The target is the ribosomal processing cysteine protease Prp from Eubacteriaceae.

Target sequence (residues unprefixed): MIQINVWEDEEQKIKKFLVKGHAGYGEEGWDIVCSAVSALTIATLNGLTEYVSIPLDIEIEDGYVYCAITTKMSKLQTIQSQAILQTMKLAFENIVDEYGEYVKMDKMKI

Starting antibody Fv (heavy chain H:, light chain L:, each numbered sequentially): VH: QVQLVQSGAEVKKPGASVKVSCKASGYDFELYILHWVRQAPGQRLEWMGDITIDNGDTGYNQKFKGRVTITRDTSASTAYMELSSLRSEDTAVYYCARDAHNTLDSWGQGTLVTVSS VL: DIVMTQSPLSLPVTPGEPASISCRSRQSLSRKVGPTFVAWYLQKPGQSPQLLIYKVSNRFSGVPDRFSGSGSGTDFTLKISRVEAEDVGVYYCFQNTKSPITFGGGTKLEIK

Folding the sequences together gives this model.
């Protein structure tokens, strides 16, 4: 089971997220889901760090990715980062809708 | 195209205050953070603080905390830096600079502030 | 505060010859993920600083390709493959990887 947590502020802006869980041995659908979640997570981190160029609190271990925005951002960086983060969230919602037995997502308030 | 135009040179006595302006043009002023950096004669560049133009949030170098106030007027596309309780060691050229992706990519022409009795 | 130490302090160069400027931070500027925010500036006589290199190795718009940056961890280098007369001035390294922003002490490049 993959668990995804997304923390939003009062304006529904994403401030942090967590992706945790393991690929188990098993059915083809599990392998595809793990690959899709991993690719979206990596693409999001690259967009935030390389393109938007924001310093992040990032923790990466086997089966665990945590990302938080804790630093001051310009308005431009805020717009850019939210576009990337909201795209990630929408994509994760679609994966959960199709593969809910493998992936779960919870939305949390800050 | 991006331009930051600062107010003119100033001569001040110890204990006075100075307020330097920085007028931006050629870009959307509200989208960026603006910094203040000074350079005393023969010395390295020294960061003083910054302002997020959109919301007015400031950050200050601890060395200057309590003496520096950074503000902006978004309708005038202008930022301000005020340094109070001036000392002779505050004699420097003061620069504003635009932050684009954690790097200062455009600088004002500088404002010489001379503090002498 | 991250101390940035440049060497040499003064760099006389014959036009057409290469130049190399070193910048060393007291602490590593590497991050687990993401770029290192190290930049290089040139301050020509009587002028404000101008950006040359950002994020260690990226050339800023309009900067000639004879300028290049490299480095990681604590060691960063600016190279000029062929020095021209217009390159004279003081070069500063800069970091914004760890707050507060700090600058190197400068390297004065001059034509001999």

All structures and outcomes here are computed predictions, untested by experiment.

## Trial 1: Beside Ser53

In CDR-H3, H:His101 touches target Ser53 and hydrogen-bonds to Val52's backbone; L:Val56 has no lasting contact. What does H:His101→Glu + L:Val56→Ala do to the starting design?

Prediction: The pair is helpful and becomes the reference, the best design so far. Glutamate keeps only the Ser53 contact, and alanine makes none. New hydrogen bonds elsewhere, from L:Lys55 to Ser53 and L:Lys32 to Ile58's backbone, may explain the gain.

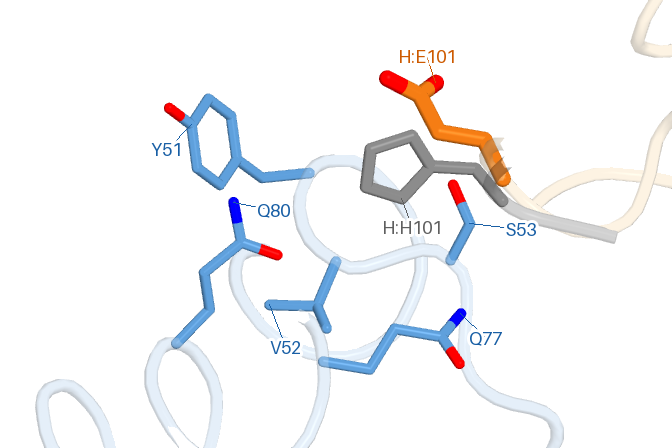
H:His101→Glu near Val52 and Ser53, with the old side chain gray, the new orange and target residues blue. In every panel, a dashed line is a polar contact in that particular model; the description keeps to bonds found in a majority of the models.

## Trial 2: Reversing a charge

H:Glu101 rests against Ser53, and H:Thr58 grazes Lys72. How does H:Thr58→Ile + H:Glu101→Arg fare?

Prediction: It is harmless, and the reference stays. Isoleucine remains peripheral, while arginine keeps Ser53 and bonds to Tyr51's backbone. Beside this uncharged serine, either charge seems acceptable.

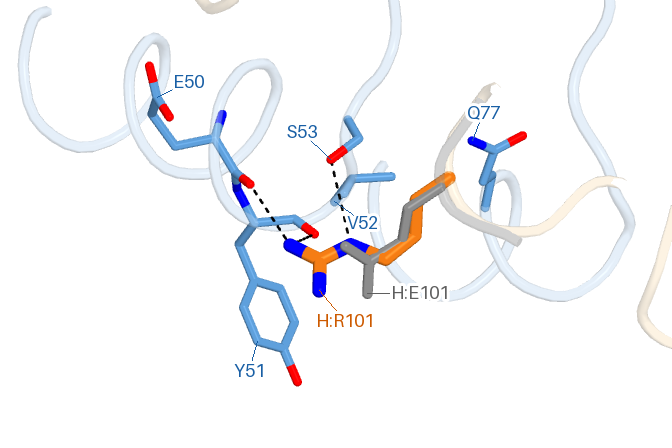
H:Glu101→Arg near Tyr51 and Ser53.

## Trial 3: An aromatic in CDR-H3

H:Ile33 contacts Ser74, while H:Asn102 skims Ser53, Pro55 and Gln77. What comes of H:Ile33→Leu + H:Asn102→Tyr?

Prediction: The changes are neutral and are not kept. Leucine adds Lys72; tyrosine lies against Ser53 through Pro55 and hydrogen-bonds to Gln77 and Lys72's backbone. L:Lys55 loses its bond to Glu50, perhaps offsetting these gains.

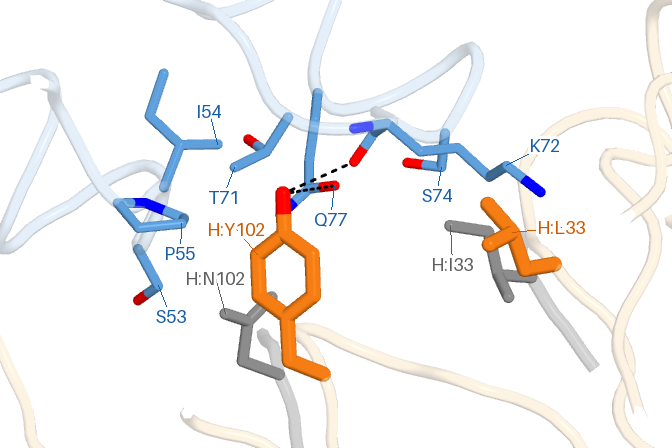
H:Ile33→Leu + H:Asn102→Tyr near Ser53, Pro55, Lys72 and Gln77.

## Trial 4: Polar replacements

H:Ile33 meets Ser74, and L:Val33 meets Ile58. Does H:Ile33→Thr + L:Val33→Asn matter?

Prediction: The pair is harmless, leaving the reference unchanged. Threonine only brushes Ser74, and asparagine still meets Ile58. Neither site appears to require a hydrophobic residue.

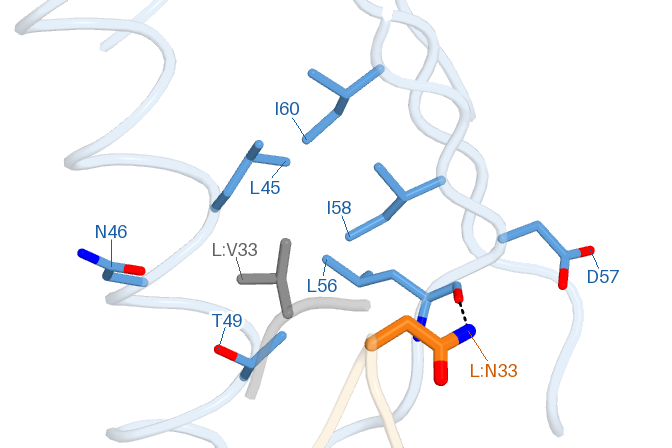
L:Val33→Asn near Leu45 and Ile58.

## Trial 5: Length in CDR-H2

H:Thr52 hardly reaches Lys72, Met73 and Ser74; L:Thr97 makes no steady contact. What about H:Thr52→Arg + L:Thr97→Ala?

Prediction: This is helpful and gives a new reference. Arginine lies along Ser74 and Lys75, hydrogen-bonding to Thr78 and Met73's backbone, while alanine stays off the target. Arginine's reach probably outweighs the loss of the salt bridges from H:Glu30 and H:Asp54 to Lys75.

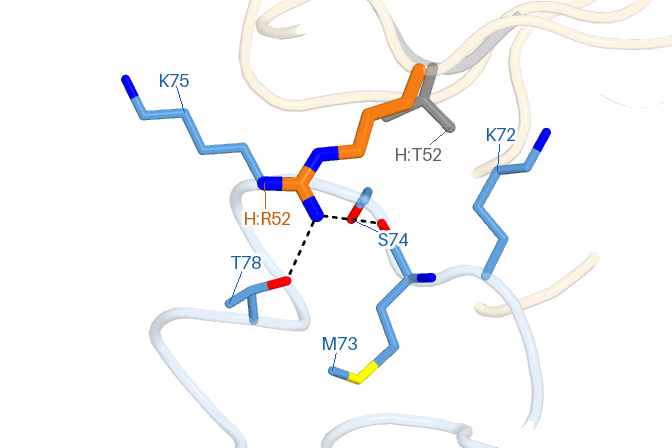
H:Thr52→Arg near Met73, Ser74 and Thr78.

## Trial 6: An acid near lysines

H:Arg52 bonds to Met73 and Thr78, and H:Asn102 lightly touches Ser53, Pro55 and Gln77. Where does H:Arg52→Glu + H:Asn102→Ile lead?

Prediction: The pair is harmful and is dropped. Glutamate bonds to Lys75's backbone, isoleucine meets Pro55, and both Lys75 salt bridges return. Arginine's lost hydrogen bonds may be worth more than all of these.

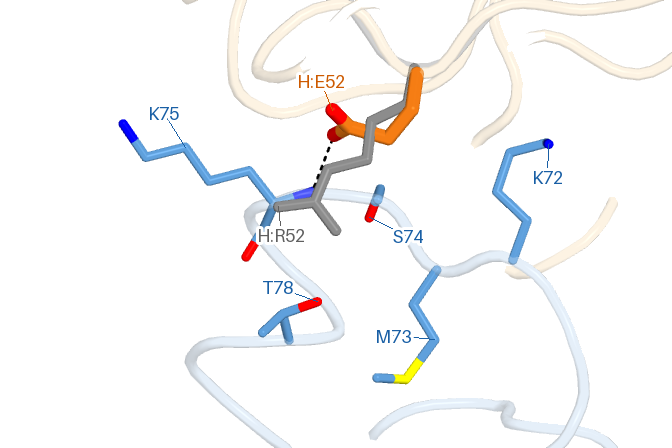
H:Arg52→Glu near Met73, Lys75 and Thr78.

## Trial 7: Both first loops

H:Leu31 lies against Lys75 and Leu76, its backbone bonding to Ser74 and Leu76. L:Lys32 grazes Ile58 and Ile60. What follows from H:Leu31→Met + L:Lys32→Phe?

Prediction: The result is neutral, so the reference stands. Methionine preserves those contacts and adds Ile79; phenylalanine scarcely reaches Ile60. Retaining the backbone bonds may explain the tolerance.

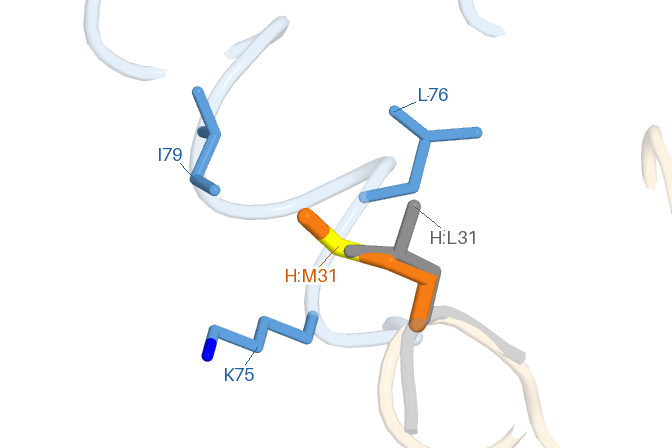
H:Leu31→Met near Lys75, Leu76 and Ile79.

## Trial 8: Charges in CDR-L1

L:Arg31 contacts Pro55 and bonds to Leu56's backbone, while L:Lys32 skims Ile58 and Ile60. What does L:Arg31→Met + L:Lys32→Ile bring?

Prediction: Together they are helpful and become the reference. Methionine settles against Thr49, Pro55 and Leu56, and isoleucine against Glu59 and Ile60. L:Val33 shifts from Ile58 to Leu45, and H:Asn102 closes on Ser53 and Pro55. Nonpolar side chains plausibly suit this largely hydrophobic patch.

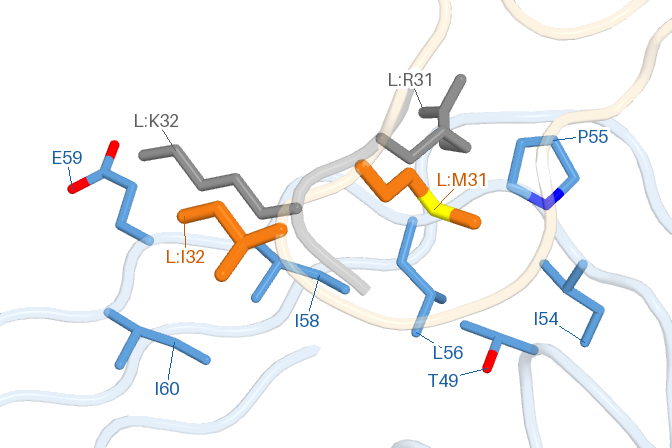
L:Arg31→Met + L:Lys32→Ile near Pro55, Leu56, Glu59 and Ile60.

## Trial 9: Two aspartates

H:Asp54 rests on Lys75, and H:Asp57 forms a salt bridge with Lys72. What happens with H:Asp54→Thr + H:Asp57→Gly?

Prediction: The pair is very harmful and is rejected. Threonine still touches Lys75, but glycine cannot make the salt bridge. Removing negative charge beside two lysines is a likely cause.

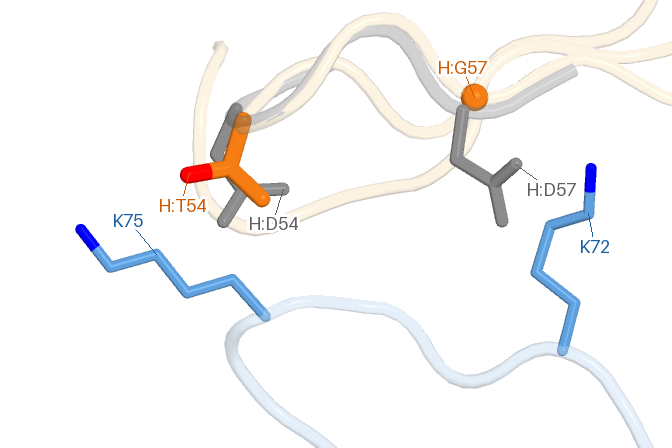
H:Asp54→Thr + H:Asp57→Gly near Lys72 and Lys75.

## Trial 10: Tyrosine and glycine

H:Tyr32 leans on Leu76, and L:Gly34 just reaches Thr49 and Glu50. How does H:Tyr32→Leu + L:Gly34→Arg turn out?

Prediction: It is severely harmful and is discarded. The complex cannot be modelled confidently, so contacts offer no explanation. Losing the ring or crowding the glycine site could be responsible.

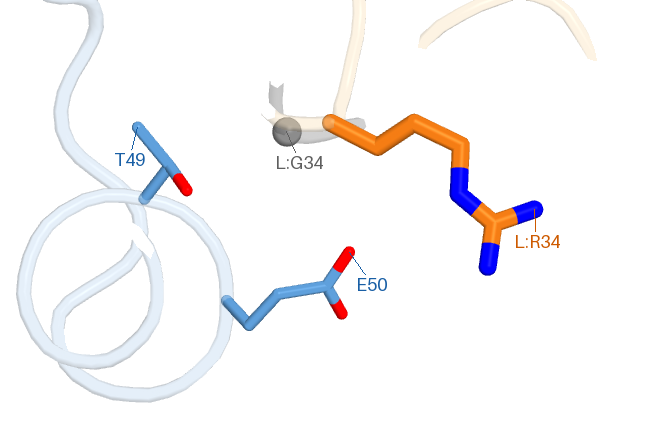
L:Gly34→Arg near Thr49 and Glu50.

## Trial 11: Arginine and leucine

H:Gly59 grazes Lys72, while L:Ile32 contacts Glu59 and Ile60. What is the effect of H:Gly59→Arg + L:Ile32→Leu?

Prediction: The pair is strongly harmful; the reference holds. Arginine gains no contact and puts positive charge near Lys72. Leucine trades Glu59 for Ile58, and L:Met31 leaves Leu56. Either change could contribute.

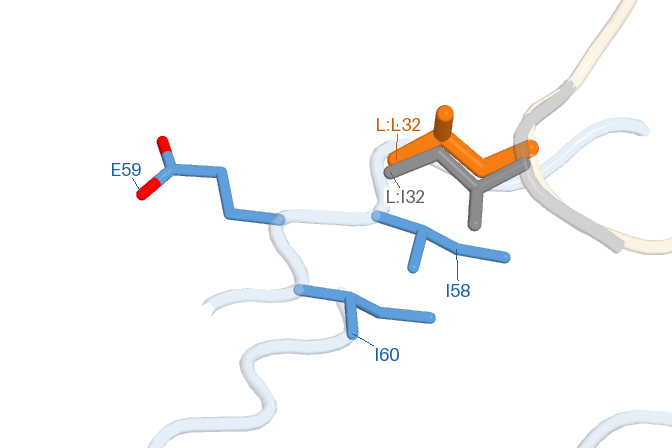
L:Ile32→Leu near Ile58, Glu59 and Ile60.

## Trial 12: Two rings

H:Tyr32 contacts Leu76, and L:Pro35 sits against Thr49 and Glu50. What results from H:Tyr32→Thr + L:Pro35→Leu?

Prediction: These changes are very harmful and are set aside. Threonine loses Leu76, and leucine retains only Thr49. Both tyrosine replacements fare badly, suggesting its ring matters, though proline may also shape CDR-L1.

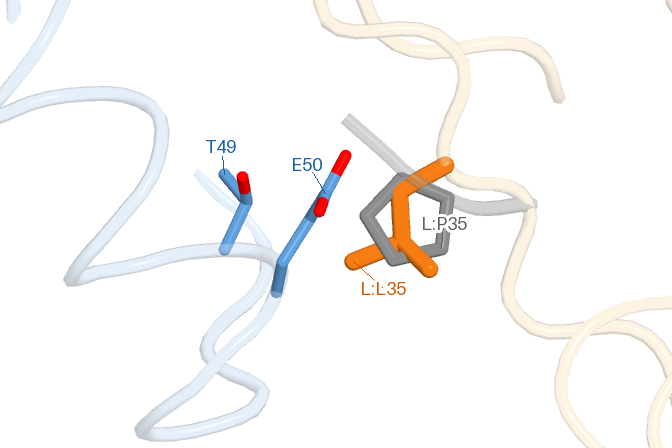
L:Pro35→Leu near Thr49 and Glu50.

## Trial 13: Isoleucine and leucine

Again H:Gly59 skims Lys72, and L:Ile32 meets Glu59 and Ile60. What about H:Gly59→Ile + L:Ile32→Leu?

Prediction: This is harmful, though less so than trial 11, and is not kept. Isoleucine contacts Lys72, apparently a better neighbor for it than arginine. Leucine again shifts toward Ile58, and H:Asn102 loosens from Ser53 and Pro55, which may explain the cost.

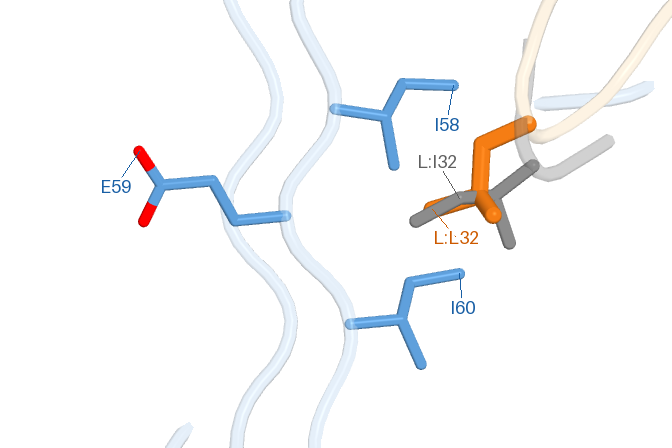
L:Ile32→Leu beside Ile58, Glu59 and Ile60.

## Trial 14: Small differences

H:Leu31 covers Lys75 and Leu76, and L:Gly34 brushes Thr49 and Glu50. Does H:Leu31→Ile + L:Gly34→Ala register?

Prediction: It is highly harmful, and the reference remains. Isoleucine keeps the backbone bonds but loses Lys75. Alanine meets Thr49, while L:Met31 loses Thr49 and Pro55. CDR-L1 may need glycine's small size or flexibility, although neither change is isolated.

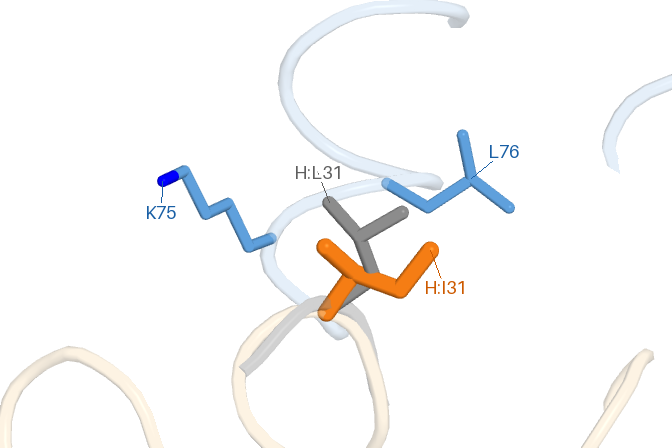
H:Leu31→Ile near Lys75 and Leu76.

## Trial 15: Larger and smaller

H:Leu31 contacts Lys75 and Leu76; L:Met31 spans Thr49, Pro55 and Leu56. How does H:Leu31→Tyr + L:Met31→Ser compare?

Prediction: The pair is harmless but is not carried forward. Tyrosine preserves leucine's contacts, whereas serine merely grazes Ile58. Methionine's packing may be dispensable, unless tyrosine compensates.

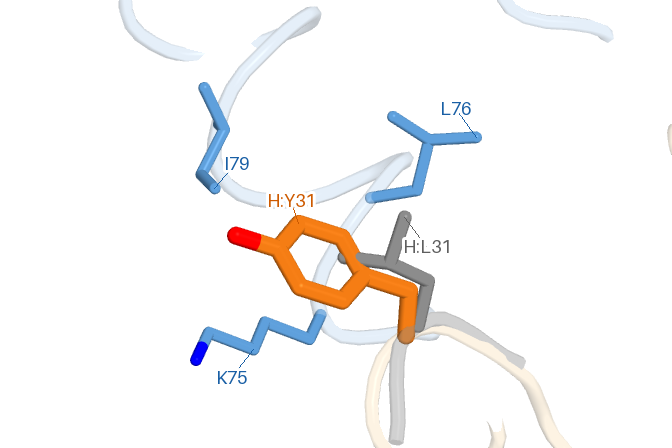
H:Leu31→Tyr near Lys75, Leu76 and Ile79.

## Trial 16: Another base

H:Arg52 bonds to Met73 and Thr78, and L:Ile32 touches Glu59 and Ile60. What does H:Arg52→Lys + L:Ile32→Leu do?

Prediction: The combination is harmful and is dropped. Lysine keeps the Met73 bond but misses Thr78, so charge alone may not suffice. However, leucine again slips toward Ile58, and every pair containing it fares worse.

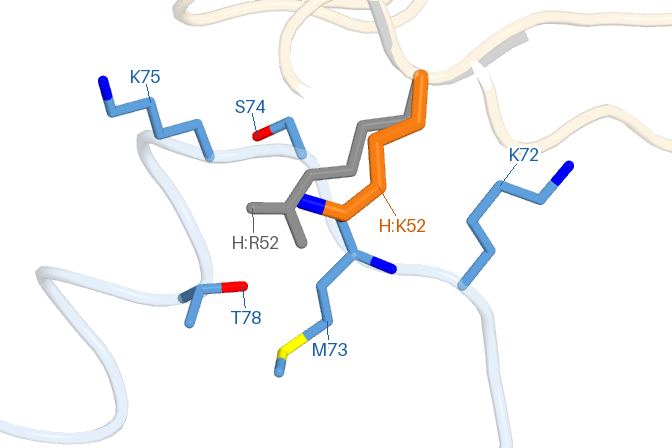
H:Arg52→Lys near Met73 and Thr78.

## Trial 17: Bulk near lysines

H:Asp50 forms a salt bridge with Lys72, and H:Asp54 touches Lys75. What comes of H:Asp50→Trp + H:Asp54→Leu?

Prediction: The pair is severely harmful and is rejected. No reliable binding arrangement emerges. Lost charge pairing and added bulk are both plausible causes.

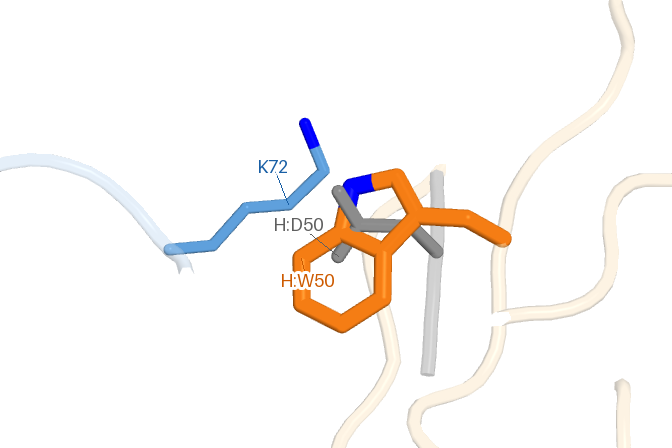
H:Asp50→Trp near Lys72.

## What the predictions favor

The best design is the reference from trial 8, predicted to be far better than the start, with a confidently modelled interface. It carries H:Thr52→Arg + H:His101→Glu + L:Arg31→Met + L:Lys32→Ile + L:Val56→Ala + L:Thr97→Ala.

Final sequence: VH: QVQLVQSGAEVKKPGASVKVSCKASGYDFELYILHWVRQAPGQRLEWMGDIRIDNGDTGYNQKFKGRVTITRDTSASTAYMELSSLRSEDTAVYYCARDAENTLDSWGQGTLVTVSS VL: DIVMTQSPLSLPVTPGEPASISCRSRQSLSMIVGPTFVAWYLQKPGQSPQLLIYKASNRFSGVPDRFSGSGSGTDFTLKISRVEAEDVGVYYCFQNAKSPITFGGGTKLEIK

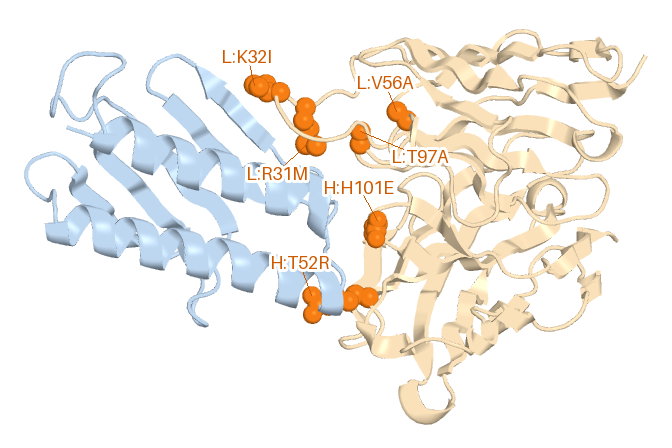
The final complex, with the target pale blue, the binder pale orange and changed side chains as orange spheres.

Because changes come in pairs, preferences at single positions remain inferences. Around target Lys72 through Thr78, the predictions favor acids at H:50, H:54 and H:57, with arginine at H:52 reaching Met73 and Thr78. They favor H:Tyr32 against Leu76, and leucine, methionine or tyrosine at H:31, covering Lys75 and Leu76 while bonding through the backbone.

Along Thr49 through Ile60, they favor an uncharged residue at L:31, isoleucine at L:32, and retaining L:Gly34 and L:Pro35. H:33, H:101 and L:33 appear more forgiving.

The predictions argue against stripping the CDR-H2 acids, enlarging H:Gly59 or L:Gly34, and treating leucine and isoleucine as interchangeable at H:31 or L:32.